The binder covered a stretch of β-sheet and neighbouring loops on a bacterial ubiquitin-like domain-containing protein, a surface with exposed hydrophobic side chains and basic residues at its margins.

Target sequence: MTAVDARLPVRVMVTDVWDQVFLTVAPTTTIAELKRHALSEASKRRSVPVADYVVKFKGGQVLDESTTLAALGAVANSPFIVLPARRQPVR

Starting antibody Fv: VH: QVQLQQSGPELEKPGASVKISCKASGYTFTYSDMNWVKQSHGKSLEWIGLIIPEYDLTSYNQKFRGKATLTVDKSSSTAYMDLLSLTSEDSAVYFCARDENFGRGIDYWGSGTPVTVSS VL: DIELTQSPAIMSASPGEKVTMTCSASSSVFNMHWYQQKSGTSPKRWIYDTSKLDSGVPGRFSGSGSGNSYSLTISSVEAEDDATYYCQQTTSTPFTFGSGTKVEIK

This is the structural model for those sequences.
């Protein structure tokens, strides 16, 4: 079996909509790719300003978004949060 | 050990406001989300909202928008909830509640703060 | 909002009986969490991610389900299981709770 056949189910809370998306991705998926997929699924928009968002995993922001799920030690059903890089005012 | 120590019971008149505190200890405050939950008559549980302390990012149940305001003081590891324009319907026990690994449920509940609004 | 309907609202059981309670969601959710609350105390997380027992929870407890339908089972109830059990979803906000199932042990 190759790494392409290994799939890792993960959950991503997208705070723009406060809804989780469930993604099944390769462990070699980067955080930048995961962020894009999650934002696209949650917003249903044709393009998303991915640079305006950060990703949290295990309580901390992932600073190097070129790192992979495997390198971070993500496992099946690992939760992630995608949230704006700056504070959003509450209306 | 994780502890969420809440401020004591409140007795208020209609129209007043209260600020409930929740001091966290035993973990890194910014690594977990803080939820607030209302329990009426010792039975029903209502999710009020949450705050992500590092980003001051909040989500409110629409029922509580305009009623509750969630804030944190990261330097003291304390979460706060302000309840405004109190009515008898606000009489309940209010819990702060930590979710360590977002989306895996509330793993620690505060002791609860009873609020009684007299007529 | 995702509404959670728990059934039954109240049940009685004798020690050694098997009990099952259900939690039905108005929309499909990814998992369900369960809390035990004894009179006069704060709730405690009991089962999380549908089927995982929290630390210290006796093995007689189990959780199952998917989509819209979830359950909590006690294979052989004991007197200490006298409590109210609440389900909660955390798929989307508001992170709603069920109305609770009160288990009374005779």
């Amino acid at each position: 079996m190759t790494a392409v056949d290994a799939r890792l189910p993960v959950r991503v809370m997208v705070t723009d909509v406060w809804d989780q998306v469930f993604l099944t991705v390769a462990p070699t998926t980067t955080i930048a790719e995961l962020k894009r997929h999650a934002l696209s699924e949650a917003s249903k928009r044709r393009s998303v300003p991915v640079a305006d968002y950060v990703v949290k995993f295990k309580g901390g922001q992932v600073l190097d978004e070129s790192t992979t799920l495997a390198a971070l030690g993500a496992v099946a059903n690992s939760p992630f949060i995608v949230l704006p890089a700056r504070r959003q005012p509450v209306r | 050990q994780v502890q969420l120590q809440q401020s004591g019971p409140e007795l208020e008149k209609p129209g007043a406001s209260v600020k409930i505190s929740c001091k966290a200890s035993g973990y890194t405050f910014t690594y977990s989300d803080m939820n607030w939950v209302k329990q009426s008559h010792g039975k029903s549980l209502e999710w009020i909202g949450l705050i992500i302390p590092e980003y001051d990012l909040t989500s409110y149940n629409q029922k509580f928008r305009g009623k509750a305001t969630l804030t944190v003081d990261k330097s003291s590891s304390t979460a706060y909830m302000d309840l405004l324009s109190l009515t008898s319907e606000d009489s309940a026990v209010y819990f702060c509640a930590r979710d360590e690994n977002f989306g895996r449920g509330i793993d620690y509940w505060g002791s609860g703060t009873p609020v009684t609004v007299s007529s | 909002d995702i509404e959670l309907t728990q059934s039954p609202a109240i049940m009685s059981a004798s020690p050694g009986e098997k009990v099952t309670m259900t939690c039905s969601a108005s929309s499909s959710v990814f998992n369900m969490h369960w809390y035990q609350q004894k009179s006069g105390t704060s709730p405690k997380r009991w089962i999380y991610d549908t089927s995982k027992l929290d630390s210290g929870v006796p093995g007689r407890f189990s959780g199952s389900g998917s989509g819209n339908s979830y359950s909590l089972t006690i294979s052989s109830v004991e007197a200490e299981d006298d409590a109210t059990y609440y389900c909660q979803q955390t798929t989307s906000t508001p992170f709603t709770f069920g109305s609770g199932t009160k288990v009374e042990i005779k």

Binder residues carry H: or L: for the heavy or light chain, and target residues have no prefix. Numbering is sequential along each chain and follows no antibody scheme. Nothing was measured in a laboratory: the structures and the effect of each mutation were all computed.

In the starting model, CDR-H2 gathered around Trp18 and extended to Val54, Lys56, Gln61 and Leu83, while CDR-H3 lay against Met13, Trp18 and Ile81. CDR-L3 made backbone hydrogen bonds with Trp18 and Gln20, and L:Asp49 formed a salt bridge with Arg11. Each variant was built from the incumbent, the best design up to that point, and compared with it.

## Variant 1: H:Glu54Asp

H:Glu54Asp was expected to help greatly, and the variant became the incumbent. The glutamate in CDR-H2 had only grazed Lys56. With aspartate, the backbone at this position hydrogen-bonded to Arg86, and the backbone of H:Thr30 gained a bond to Lys56. Both side chains are acidic, so the benefit probably came from the shorter one letting the loops settle against this basic patch.

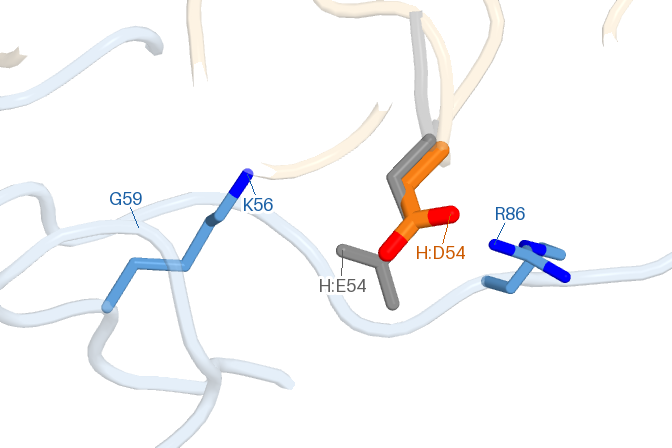
H:Glu54Asp beside Lys56, Gly59 and Arg86, with the old side chain in gray, the new one in orange and target residues in blue. In every panel, a dashed line is a polar contact in that particular model; only those that persist from model to model count as bonds in the text.

## Variant 2: L:Thr91Asn

In CDR-L3, L:Thr91Asn was expected to help and was carried forward. Asparagine kept the main-chain hydrogen bond that threonine had made with the backbone of Gln20, while L:Phe30 lost touch with Val21. These contacts do not explain the gain, although an unbranched β-carbon may have suited the shape of the loop.

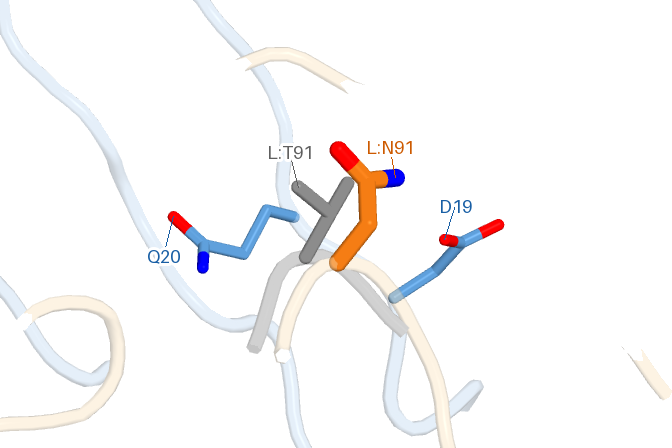
L:Thr91Asn with Asp19 and Gln20 of the target.

## Variant 3: H:Thr30Arg

H:Thr30Arg was expected to hurt, so threonine stayed. The backbone hydrogen bond from this CDR-H1 position to Lys56 disappeared, and arginine made only glancing contact with Lys56 and Gly59. A long, positive side chain near a target lysine may have nudged the loop out of bonding range.

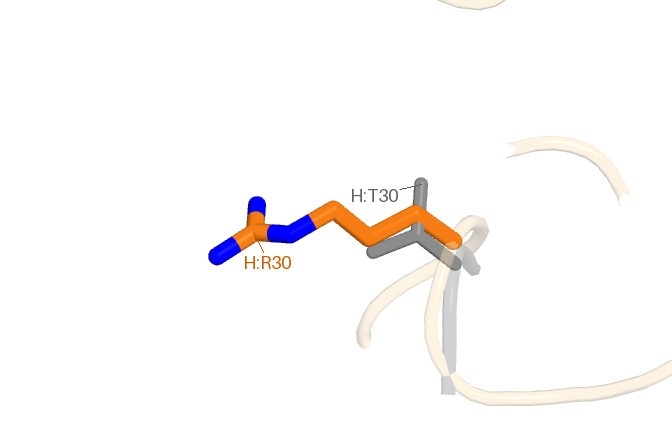
H:Thr30Arg, with no target residue close enough to be drawn.

## Variant 4: H:Ser59Tyr

H:Ser59Tyr was expected to hurt badly and was dropped. Serine had rested against Trp18 from CDR-H2, but the tyrosine variant could not be placed reliably on the target, leaving no new contacts to interpret. A rigid aromatic ring may have been too bulky for the space beside the tryptophan.

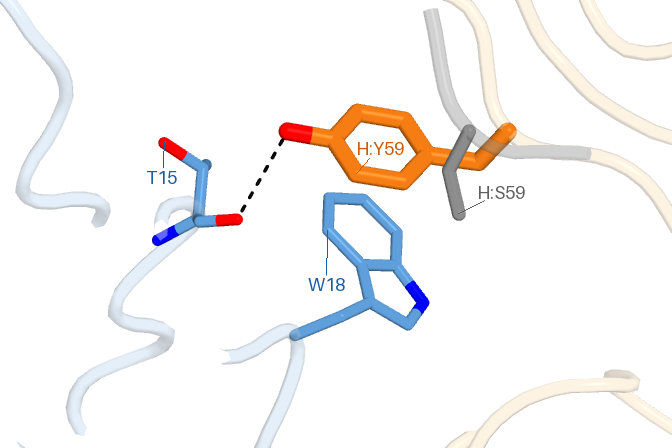
H:Ser59Tyr near Thr15 and Trp18.

## Variant 5: H:Leu50Phe

Another CDR-H2 mutation, H:Leu50Phe, was expected to hurt severely and was rejected. Phenylalanine touched Trp18 as leucine had, and L:Ser92 gained a hydrogen bond to Asp19, but the bond between H:Thr30 and Lys56 was lost. The larger ring plausibly shifted how the heavy chain sat on the target, despite offering a suitably hydrophobic surface.

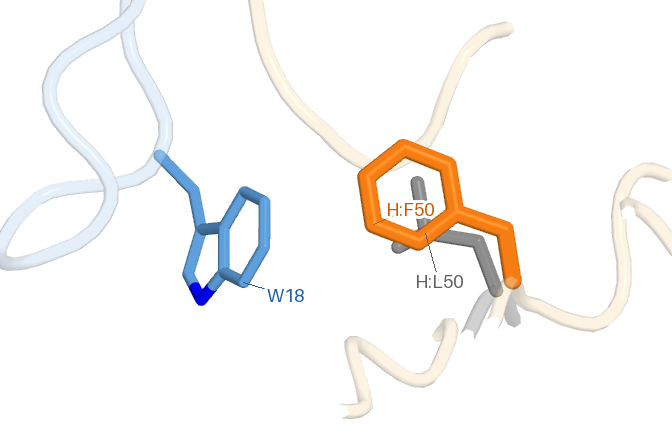
H:Leu50Phe next to Trp18.

## Variant 6: H:Phe102Leu

H:Phe102Leu was expected to make little difference, and the incumbent stood. The CDR-H3 phenylalanine had spanned Met13, Trp18 and Ile81, whereas leucine reached only Ile81. The smaller footprint carried no clear penalty, suggesting that the full reach of the ring was dispensable as long as a hydrophobic side chain remained.

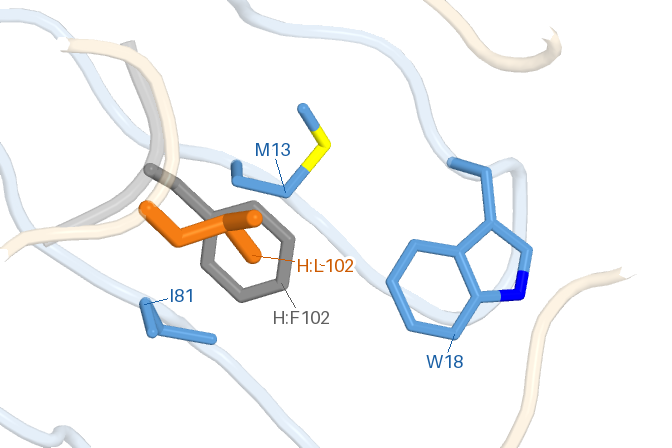
H:Phe102Leu among Met13, Trp18 and Ile81.

## Variant 7: H:Asp33Asn

H:Asp33Asn was expected to help, and it joined H:Glu54Asp/L:Thr91Asn in the incumbent. The CDR-H1 aspartate had made no consistent contact with the target, and asparagine only brushed Ile81. Elsewhere, the backbone of H:Phe102 gained a hydrogen bond to Gln20, and H:Arg104 no longer lay close to the like-charged Arg11. Removing a charge near a hydrophobic patch may have eased burial and allowed CDR-H3 to sit better.

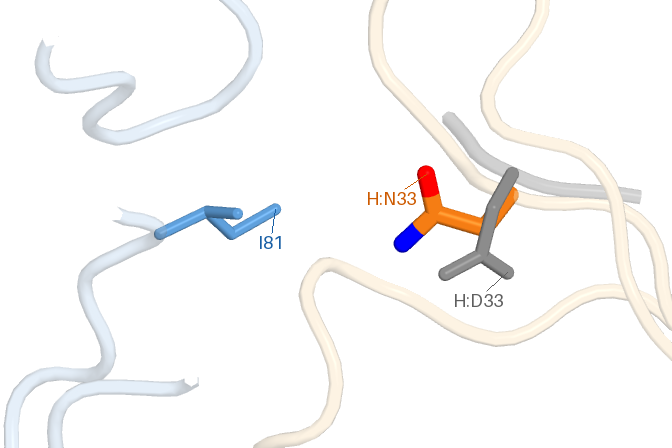
H:Asp33Asn near Ile81.

## Variant 8: H:Asp54Lys

The charge reversal H:Asp54Lys was expected to hurt greatly and was discarded. In the incumbent, the aspartate by now formed a salt bridge with Lys56 as well as its backbone bond to Arg86. Lysine held no lasting contact, and neighbouring H:Tyr55 lost both its contact with Val54 and its hydrogen bond to Gln61. Repulsion from Lys56 and Arg86 probably displaced this part of the loop.

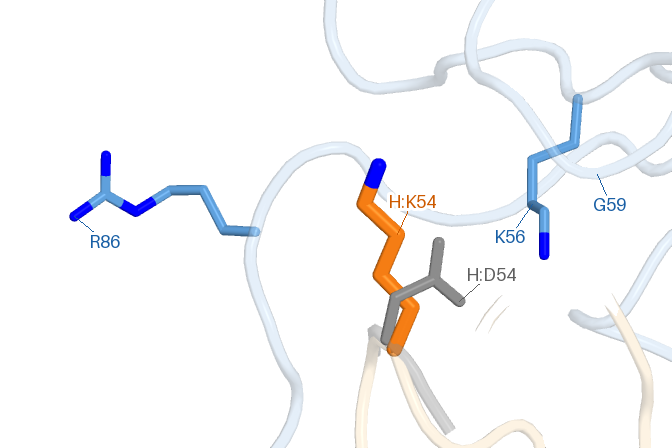
H:Asp54Lys with Lys56, Gly59 and Arg86.

## Variant 9: H:Ser59Gln

H:Ser59Gln was expected neither to help nor to hurt, and serine was retained. Glutamine lay against Trp18 just as serine had. The position therefore had some room, and the earlier result with tyrosine more likely reflected the width and rigidity of the ring than a strict need for a tiny residue.

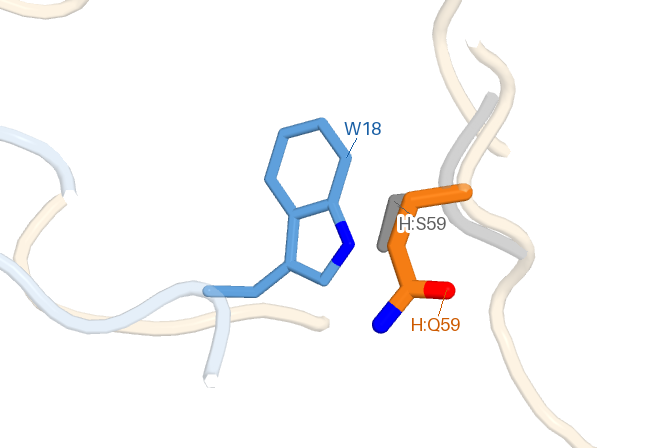
H:Ser59Gln beside Trp18.

## Variant 10: H:Phe102Leu

Repeated on the incumbent containing H:Asn33, H:Phe102Leu was again expected to be roughly neutral and was not adopted. Leucine lost Trp18 but kept Met13, Ile81 and the backbone bond to Gln20. H:Asn101 gained hydrogen bonds to the backbones of Gly59 and Pro79, while H:Arg104 came close to Arg11 again. These gains and losses may have offset one another.

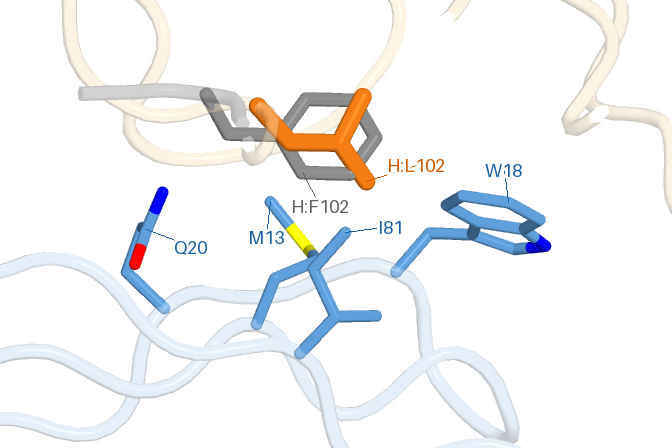
H:Phe102Leu with Met13, Trp18, Gln20 and Ile81.

## Variant 11: H:Tyr55Lys

H:Tyr55Lys was expected to hurt heavily, so tyrosine remained. This CDR-H2 residue had nestled against Val54, Lys56, Leu83 and Arg86 and hydrogen-bonded to Gln61. With lysine, the prediction gave no trustworthy arrangement of the complex. The likely cause was the loss of a broad ring suited to that partly nonpolar surface, compounded by a new positive charge among basic residues.

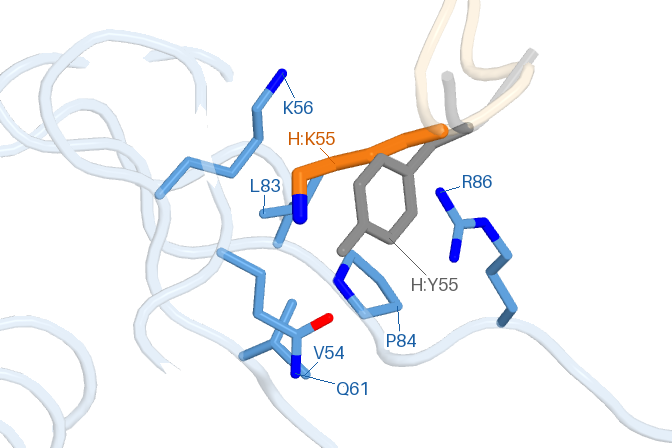
H:Tyr55Lys laid onto the earlier design's pose, with Val54, Lys56, Gln61, Leu83, Pro84 and Arg86.

## Variant 12: H:Thr58Ile

No appreciable effect was expected from H:Thr58Ile, which was left out. Threonine and isoleucine both only skimmed Trp18. This CDR-H2 side chain seemed too peripheral for extra hydrophobicity to find a partner.

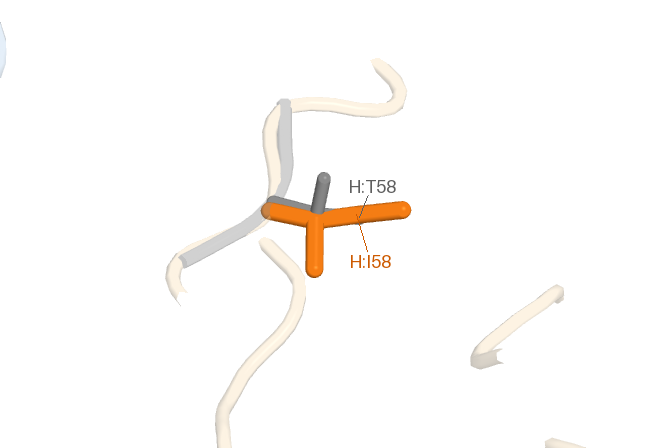
H:Thr58Ile, with no target residue near enough to appear.

## Variant 13: L:Phe95Thr

L:Phe95Thr was expected to hurt substantially and was rejected. The CDR-L3 phenylalanine had leaned on Met13, and threonine found no stable contact. The main-chain bonds from L:Asn91 to Gln20 and from L:Thr93 to Trp18 also vanished, as did the bond from H:Phe102 to Gln20. The ring apparently both covered the methionine and supported the loops that met this edge of the sheet.

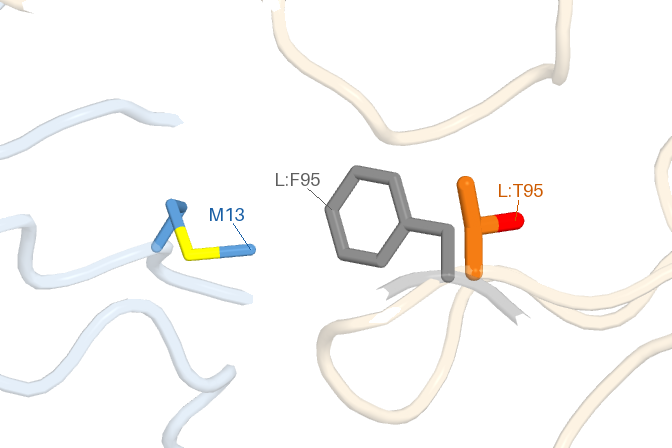
L:Phe95Thr near Met13.

## Variant 14: L:Thr90Val

L:Thr90Val was expected to leave matters about the same, and the incumbent was kept. Valine preserved the backbone hydrogen bond from this CDR-L3 position to Gln20, and L:Asn91 added a bond to Asp19 without evident benefit. Valine resembles threonine in shape, so the hydroxyl appeared unnecessary for a contact made through the main chain.

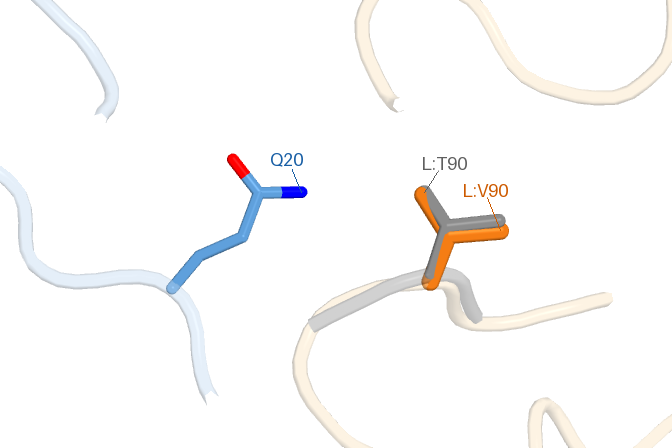
L:Thr90Val beside Gln20.

## Variant 15: H:Tyr31His

In CDR-H1, H:Tyr31His was expected to change little and was not taken forward. Histidine rested on Gly59 as tyrosine had. Glycine leaves the target backbone exposed, and either flat ring seemed able to cover it.

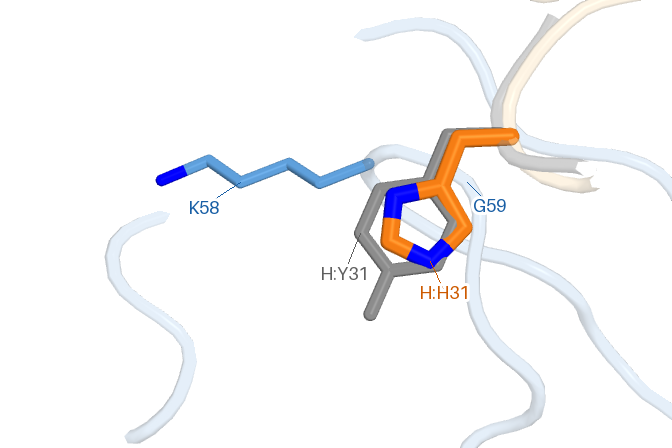
H:Tyr31His with Lys58 and Gly59.

## Variant 16: H:Leu57Pro

H:Leu57Pro was expected to hurt, and leucine stayed. Proline kept the contacts with Trp18 and Leu83 but no longer reached Thr15. Nearby, H:Tyr55 traded Lys56 for Ala85, H:Asp54 pressed against Lys56, and H:Tyr31 picked up Gly60. The shorter, constrained residue probably reshaped CDR-H2, and the new contacts did not make up for it.

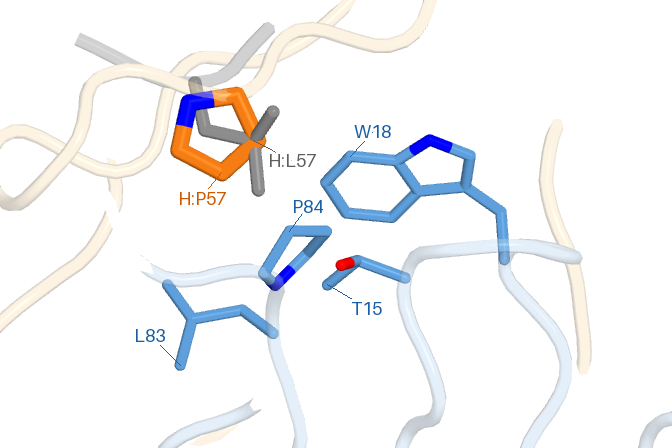
H:Leu57Pro among Thr15, Trp18, Leu83 and Pro84.

## Variant 17: H:Asn101Lys

H:Asn101Lys was expected to hurt and was set aside. The CDR-H3 asparagine had sat against Ile81, whereas lysine lay along Lys58 and Pro79. Giving up the isoleucine contact and bringing a positive charge next to a target lysine could each have contributed.

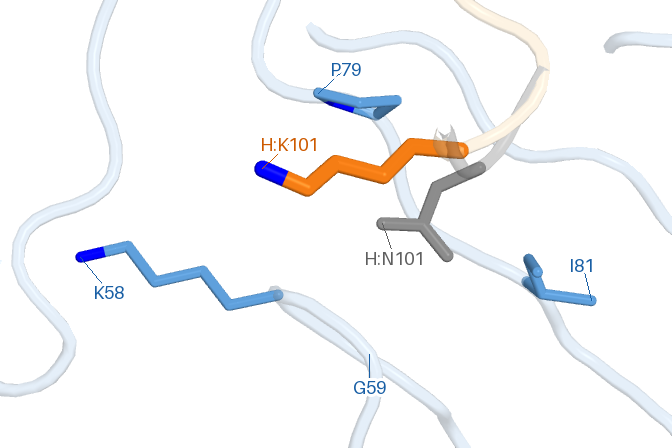
H:Asn101Lys with Lys58, Gly59, Pro79 and Ile81.

## Variant 18: H:Asp54Pro

H:Asp54Pro was expected to hurt, so aspartate was kept. The backbone bond to Arg86 survived and H:Pro53 gained a backbone bond to Lys56, but the salt bridge with Lys56 was gone. Together with the large penalty for lysine and the advantage of aspartate over glutamate, this suggested that both charge and side-chain length mattered here.

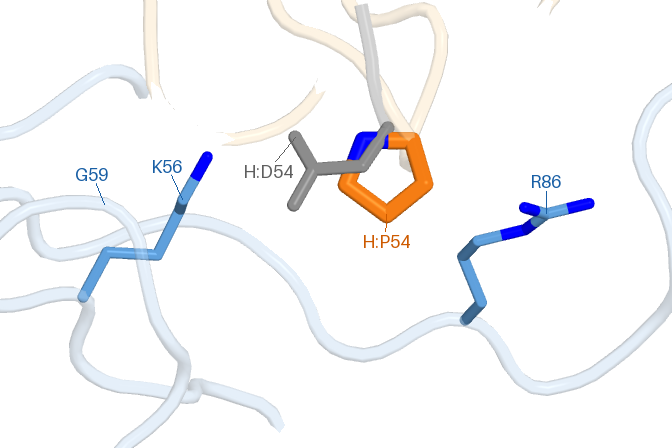
H:Asp54Pro near Lys56, Gly59 and Arg86.

## The resulting design

The best design overall was H:Asp33Asn/H:Glu54Asp/L:Thr91Asn. It was predicted to be far better than the starting antibody, and its interface was modelled with confidence, although whether it binds remained untested.

Final sequence: VH: QVQLQQSGPELEKPGASVKISCKASGYTFTYSNMNWVKQSHGKSLEWIGLIIPDYDLTSYNQKFRGKATLTVDKSSSTAYMDLLSLTSEDSAVYFCARDENFGRGIDYWGSGTPVTVSS VL: DIELTQSPAIMSASPGEKVTMTCSASSSVFNMHWYQQKSGTSPKRWIYDTSKLDSGVPGRFSGSGSGNSYSLTISSVEAEDDATYYCQQTNSTPFTFGSGTKVEIK

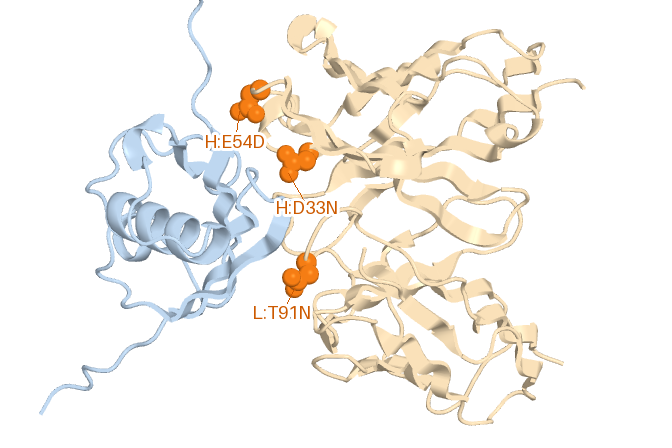
The whole final complex, with the target in pale blue, the binder in pale orange and the side chains that differ from the start as orange spheres.

## What the target wants from a binder

At the basic patch around Lys56 and Arg86, the predictions favored a short acid at H:54 and tyrosine at H:55, which also covered Val54 and Leu83 and bonded to Gln61. Threonine at H:30 preserved a backbone bond to Lys56. Positive side chains on this side of the interface, at H:30, H:54, H:55 or H:101, were all expected to hurt, as was proline at H:54 or H:57.

Around Trp18, the predictions favored moderately sized side chains: leucine at H:50 and H:57, and serine or glutamine at H:59. Aromatic replacements at H:50 and H:59 were strongly disfavored. The neighbouring Met13 and Ile81 were best served by phenylalanine at L:95, phenylalanine or leucine at H:102, and neutral asparagines at H:33 and H:101.

Along Trp18 and Gln20, the favored designs kept the backbone hydrogen bonds of CDR-L3, with asparagine preferred to threonine at L:91. Conservative changes at H:31, H:58 and L:90 were tolerated without gain. Overall, the predictions favored small adjustments of length and charge that preserved these backbone bonds and the rings at H:55 and L:95, while avoiding aromatic bulk in CDR-H2 beside Trp18 and positive charge facing the target's lysines.